# Mutating a nanobody against a cupin barrel protein

Our target is a Cupin 2 conserved barrel domain-containing protein.

Target sequence: MMKVEPKQFGKLNGSLYSFEEVGDTLPMHDHSEGGVHVTFILSGSFRIHGGGWEMVSKAGAFIDWEPGQFHEFIALEPNSRCLNVLKNVLPIVEPFPPGA

Starting nanobody, numbered sequentially like the target: DVQLVESGGGLVNPGGSLRLSCAASGRTFSINAMGWFRQAPGKEREFVVAIRRNGDIIDAVSLEGRFTISRDNAKNTVYLQINSLRPEDTAVYYCASLESRSVLGALYPGGYDYWGQGTLVTVSS

Predicted structure:
């Protein structure tokens, strides 16, 4: 069973996806509403695919998505988790000044 | 700037194998993916396979696993192993490097920042 929990990180919105069993799926979708996403693979591993391509990605990876590319996640291990974060139009926060 | 040099192309018989190499030099710390493309006569450049900095491999499903990418980080070199060669695999094979972390950017020639000169693979009929 795949479960979704909304998450908020300051001004950024995200979703935590938990995949209990091998084969649990986040169905094919895209990000056409203009949002850009980063997906962090937190535990386990996934087969990720779209039209004509596929990739296996495991814990420690992160993936930048562009608008309009649809993709689907399939858990390859029990208890696989990923975190999807929207890269909204928020200003890029500069690093702390030197010496901070 | 990144410079890419392909090698290993040649004439092979059907059913044979080849290993192509792509050596990267210059600002290699900026590379987030390296990909292989091919262009047969009269066709558009086609995605073959890519490897991301973290080791994730993006495959073209239509090529059914006959094309394997690997990497030697010490040499800043990626390899393309082509097995069970067929006449339709005849093409110029290009290596490319990408600074973006986007998966979409890795799938299309327009997403890549630097290109090698290409190496010709000819499979006799």

All the structures and effects we discuss come from computation, not from experiment.

## 1. S102T and L104N

We begin in the nanobody's CDR3 with S102T and L104N, and the modelled interface improves. S102 hydrogen-bonds to the target's E66; threonine gives up that bond but lies against both D64 and E66. L104 only rests against E66 and Q69, whereas asparagine hydrogen-bonds to E66 and, through its backbone, to Q69. The binder's R101 also gains a salt bridge with D64, though it comes near the target's like-charged K87. Polar partners seem to suit this acidic patch, but we cannot divide the credit. Both mutations enter the running best.

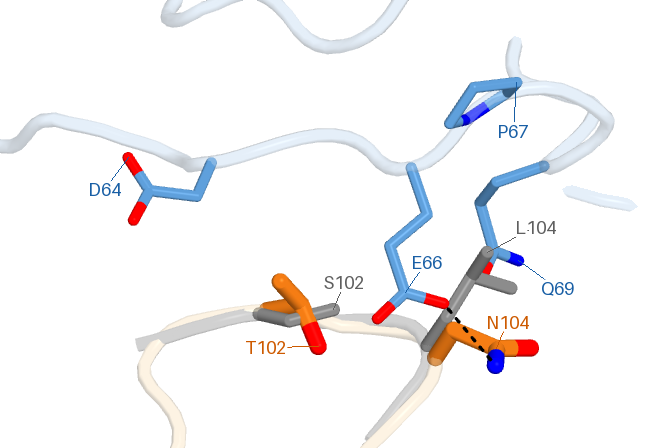
L104N and S102T beside the target's D64, E66 and Q69, with old side chains in gray, new ones in orange and target residues in blue. The close-ups each come from a single predicted structure, whose polar contacts are dashed; a bond that most other predictions lack is treated as absent in the text.

## 2. D56Y and N104T

Next come D56Y in CDR2 and N104T in CDR3. This design is predicted to bind far more weakly. In the running best, D56 sits against the target's M55 and S57 and hydrogen-bonds to S57, while N104 bonds to E66 and Q69. The mutant has no reliable placement, so we have no new contacts to read. Tyrosine may be too bulky, or threonine too short. We keep neither.

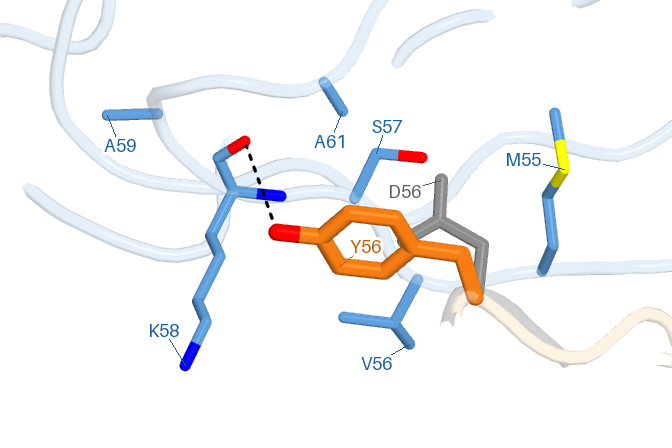
D56Y near the target's M55, V56 and S57.

## 3. R52F and R101I

With R52F in CDR2 and R101I in CDR3, computed binding goes down sharply. Consider what these arginines do: R52 hydrogen-bonds to the backbone of the target's F62, and R101 touches F62 and forms a salt bridge with D64. Hydrophobic side chains can supply neither polar interaction. That is a plausible explanation, though the mutant's position on the target is uncertain. Both arginines stay.

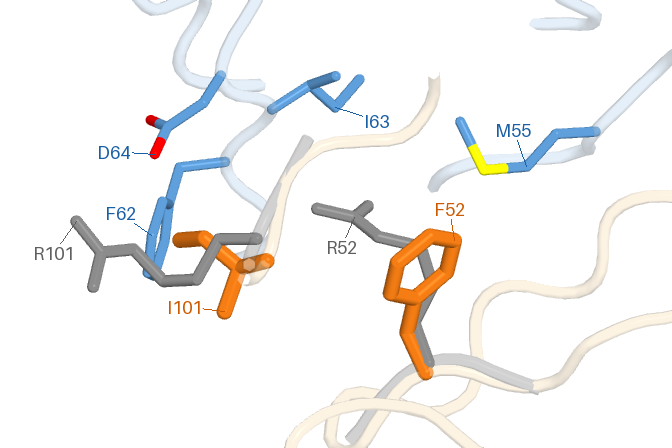
R101I and R52F, laid onto the earlier design's pose, near the target's F62, I63 and D64.

## 4. D59T

Now a single mutation in CDR2, D59T, which leaves the modelled interaction essentially unchanged. D59 pairs with the target's E54 backbone to backbone, with their negative charges close together. Threonine keeps the hydrogen bond and removes the like charge. You might expect a reward, but that repulsion apparently costs little. The running best retains D59.

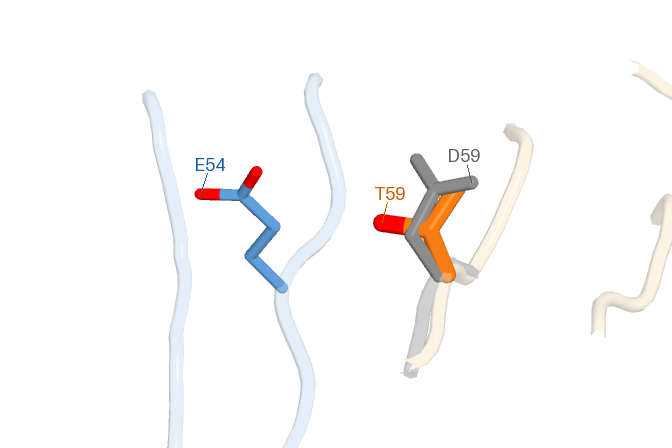
D59T next to the target's E54.

## 5. D59V, S100R and N104R

This design combines D59V with two CDR3 mutations, S100R and N104R, and is predicted to bind more tightly. Valine preserves the backbone bond to the target's E54 and also nestles against that residue. S100 has no lasting contact, and arginine there only grazes E66 and F96.

More happens at 104. Arginine replaces asparagine's hydrogen bond to E66 with a salt bridge, keeps the backbone bond to Q69, bonds to the backbone of P67 and G68, and reaches F96 and A100. The binder's T102 gains a hydrogen bond to E66 too. Positive charge beside this glutamate makes chemical sense, although no mutation is isolated here. We carry all three forward.

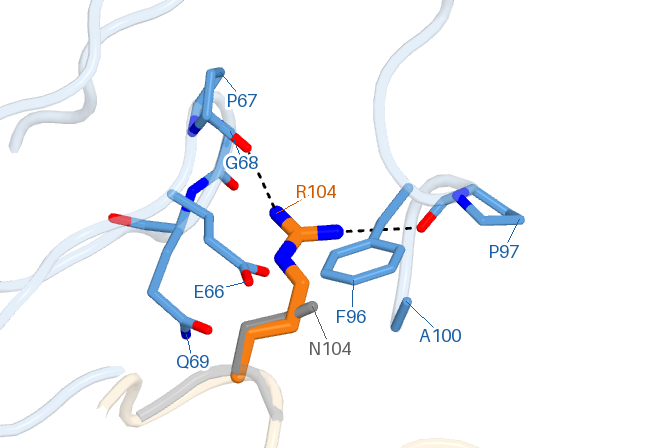
N104R among the target's E66, P67, G68, Q69, F96 and A100.

## 6. D56E

What about D56E alone? Computed binding holds about level. Glutamate, one carbon longer, does what aspartate does: it lies against the target's M55 and S57 and hydrogen-bonds to S57. Elsewhere, the binder's R101 loses its close fit against D64. Either acid appears acceptable at 56, and the running best stays as it is.

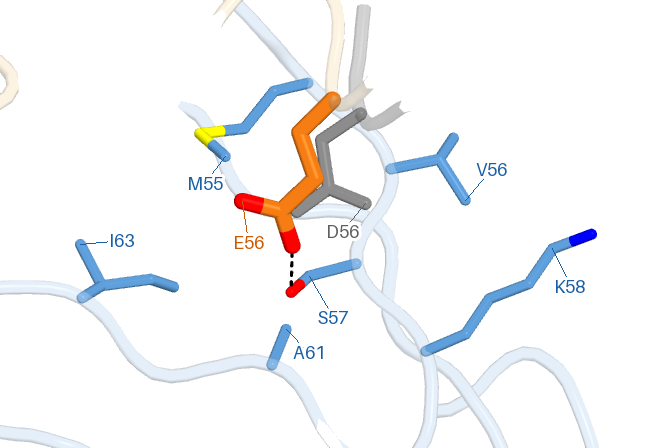
D56E beside the target's M55 and S57.

## 7. D56I and L107R

Here we pair D56I with L107R in CDR3, and the modelled interface deteriorates badly. No dependable pose emerges, so we can only reason from what is removed. Isoleucine cannot make D56's side-chain hydrogen bond to the target's S57, and arginine puts a charge where L107 makes a hydrophobic contact with W53. Either could be responsible, and both are dropped.

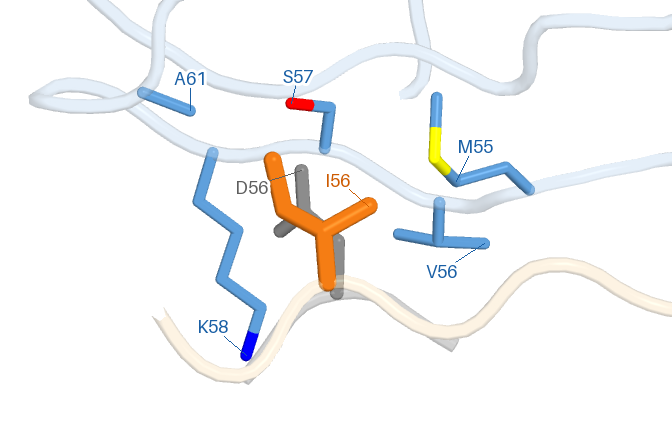
D56I, laid onto the earlier design's pose, near the target's M55 and S57.

## 8. G110D

Further along CDR3 we have G110D, and the modelled interaction gets stronger. Neither glycine nor aspartate makes a steady contact with the target, and the binder's R104 actually loses its hydrogen bond to the backbone of G68. The contacts do not explain this result. Perhaps replacing a flexible glycine steadies the loop. D110 joins the running best.

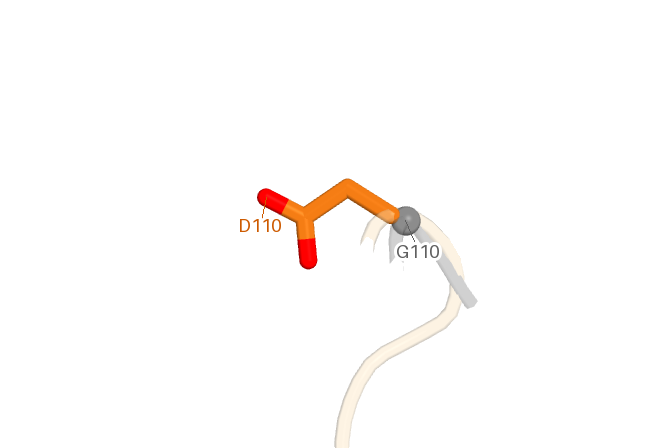
G110D, with no target residue close enough to be drawn.

## 9. D56S

Back in CDR2, D56S is predicted to bind much worse. Serine still hydrogen-bonds to the target's S57 and touches M55, but no longer fits snugly against S57. The binder's N54 picks up contacts with A61 and F62, and its V103 with M55, while R100 loses a salt bridge that it makes with E66 in the running best. Since glutamate is tolerated here, I infer that a hydrogen bond is not enough: the acid's charge or size probably matters too. We keep D56.

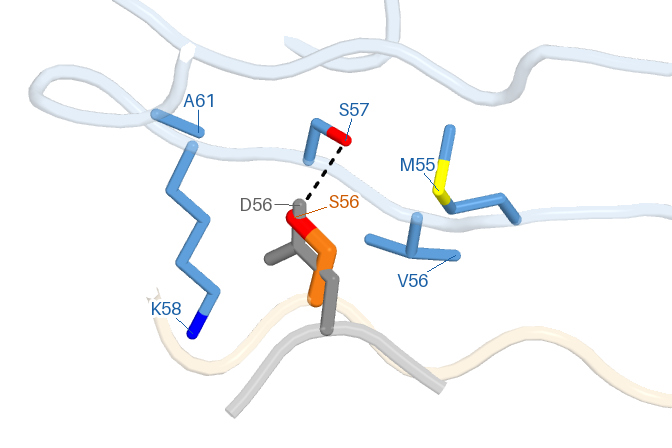
D56S next to the target's M55 and S57.

## 10. V103K and R104S

Take two CDR3 neighbours together, V103K and R104S. Computed binding goes down steeply. V103 sits against the target's W53 and W65; lysine keeps those contacts and adds I63, but brings a charge into hydrophobic surroundings. Serine gives up R104's salt bridge with E66 and merely brushes D64, E66 and Q69. The binder's R100 and T102 lose their hold on E66 as well. That broad retreat from E66 may explain the loss, though we cannot pin it on one mutation. Neither is retained.

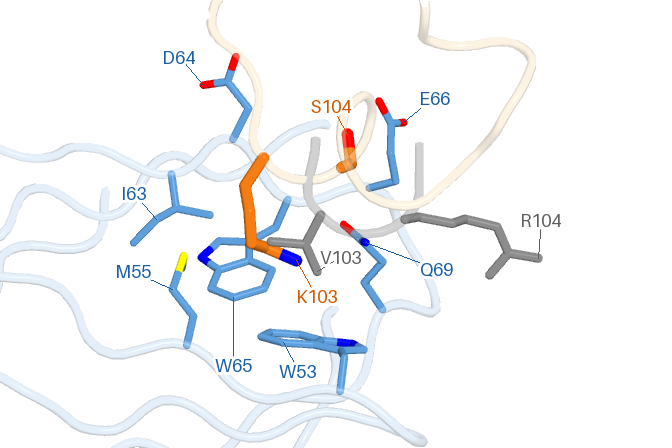
V103K and R104S near the target's W53, I63, W65, E66 and Q69.

## 11. V103Y

With V103Y on its own, the modelled interaction gets far weaker. An aromatic ring might seem a natural partner for the target's W53 and W65, yet tyrosine keeps no stable contact at all. Once again, the binder's R100 and T102 let go of E66. Both larger replacements at 103 come with this disruption, suggesting that compact valine helps seat the whole loop. V103 stays.

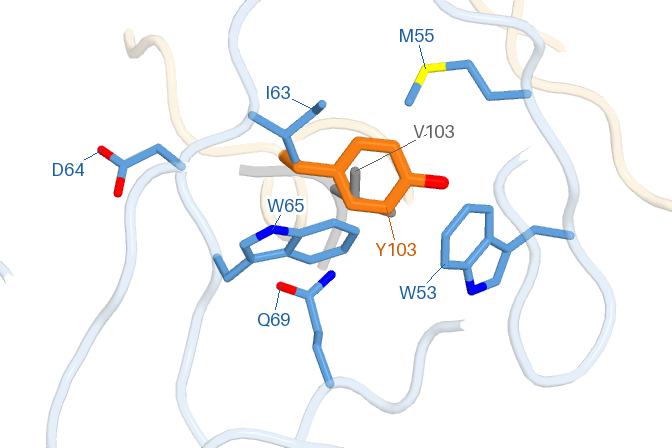
V103Y near the target's W53, I63 and W65.

## 12. I58L and T102P

Now I58L in CDR2 accompanies T102P in CDR3, and the design is predicted to bind much more weakly. I58 touches the target's W53 and M55, but leucine reaches only M55. Proline still touches E66, while losing threonine's hydrogen bond to it and the contact with D64. It also restricts the backbone. Each mutation removes something, so the cause remains open, and we discard both.

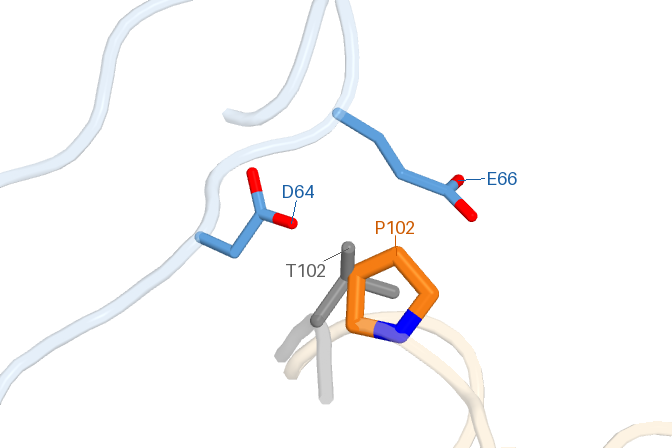
T102P beside the target's D64 and E66.

## 13. R104K

R104K exchanges one positive side chain for another, and the modelled interface is about as good as before. Lysine, like arginine, lies along the target's E66 and Q69. It lacks the salt bridge to E66 but makes a backbone hydrogen bond to Q69. So that particular salt bridge appears dispensable, at least with a long, basic residue in place. The running best keeps arginine.

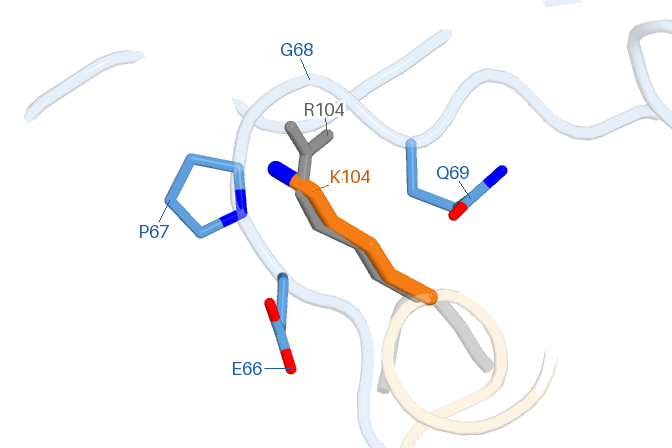
R104K alongside the target's E66 and Q69.

## 14. D56E and L98S

D56E returns, this time with L98S in CDR3, and the design is predicted to bind better. Glutamate again reproduces aspartate's contacts with the target's M55 and S57. Position 98 has no persistent target contact as leucine or serine. Elsewhere, the binder's V103 gains a backbone-to-backbone hydrogen bond with D64, while R101 leaves F62. Because D56E alone was neutral in an earlier background, L98S may be helping indirectly through loop shape, but it is never tested alone. We adopt both.

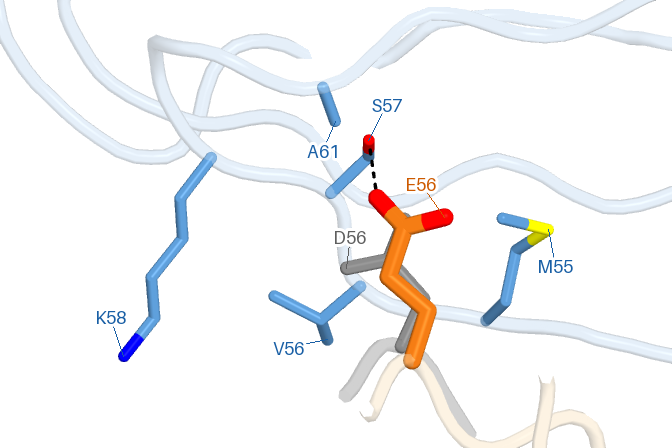
D56E near the target's M55, V56 and S57.

## 15. R52H and I58S

With R52H and I58S, both in CDR2, the modelled interface deteriorates severely. Histidine loses R52's hydrogen bond to the target's F62 backbone and hardly reaches M55. Serine trades I58's hydrophobic fit against W53 and M55 for glancing contact with E54 and M55. In CDR3, R101 and V103 both lose their bonds to D64. New contacts from the binder's E56 to the K58 backbone, and from V103 to I63, evidently do not compensate. These smaller residues probably leave CDR2 poorly anchored, and neither goes forward.

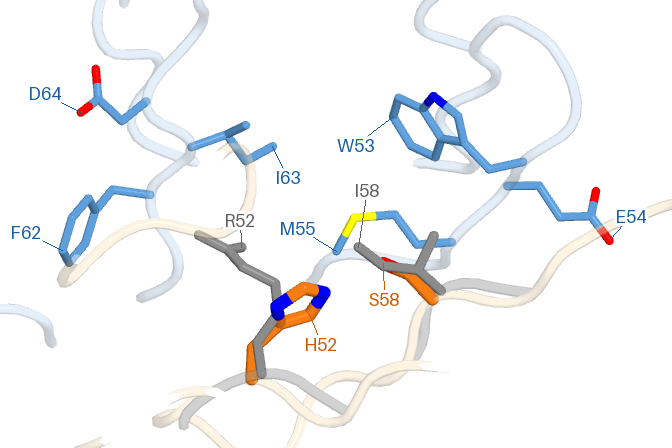
I58S and R52H near the target's W53, E54, M55 and F62.

## 16. E56L and V59K

For E56L with V59K, computed binding goes down. Lysine keeps valine's contacts with the target's E54 and adds a salt bridge. Leucine, however, retains only M55 and loses S57 entirely. The binder's R52 also loses its bond to F62, and V103 comes away from W53. The new charge pair seems insufficient to offset these losses, which fits the apparent preference for an acid at 56. The running best is unchanged.

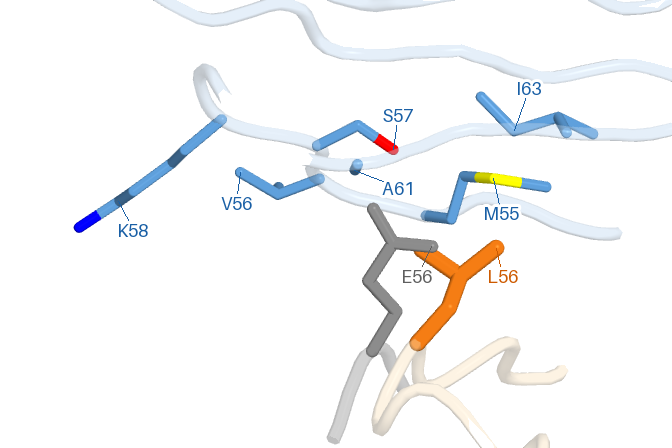
E56L beside the target's M55 and S57.

## What this target wants

Our overall best is design 14. Relative to the start it carries D56E, D59V, L98S, S100R, S102T, L104R and G110D, and it is predicted to bind far more tightly, with a confidently modelled interface.

Final sequence: DVQLVESGGGLVNPGGSLRLSCAASGRTFSINAMGWFRQAPGKEREFVVAIRRNGEIIVAVSLEGRFTISRDNAKNTVYLQINSLRPEDTAVYYCASSERRTVRGALYPDGYDYWGQGTLVTVSS

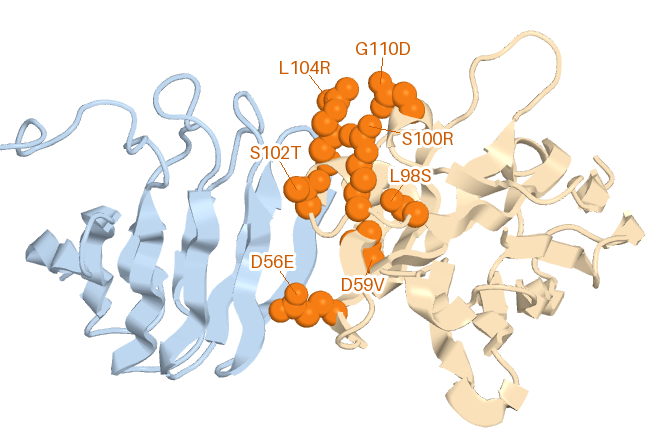
The whole final complex, with the target in pale blue, the binder in pale orange and side chains that differ from the start as orange spheres.

The predictions favor a binder that combines backbone pairing with a fitted hydrophobic contact. Binder V59 and framework V61 pair with the backbones of the target's E54 and G52, while binder I58, V61, V103 and L107 gather around W53. Keep these side chains aliphatic, especially the compact valine at 103.

Beside that patch, the predictions favor an acid at binder position 56, facing the target's M55 and S57, and arginine at 52, bonding to the F62 backbone. The target's acidic D64 and E66 are met by R100, R101, the hydroxyl-bearing T102 and a long, basic residue at 104. Positions without direct contact deserve attention too, as G110D shows.

The clearest things to avoid are serine at 56 and tyrosine at 103. With less certainty, because they come in paired mutations, the predictions also disfavor hydrophobic residues at 56 or 101, proline at 102, serine or threonine at 104, positive charge at 103 or 107, and replacing R52 or I58.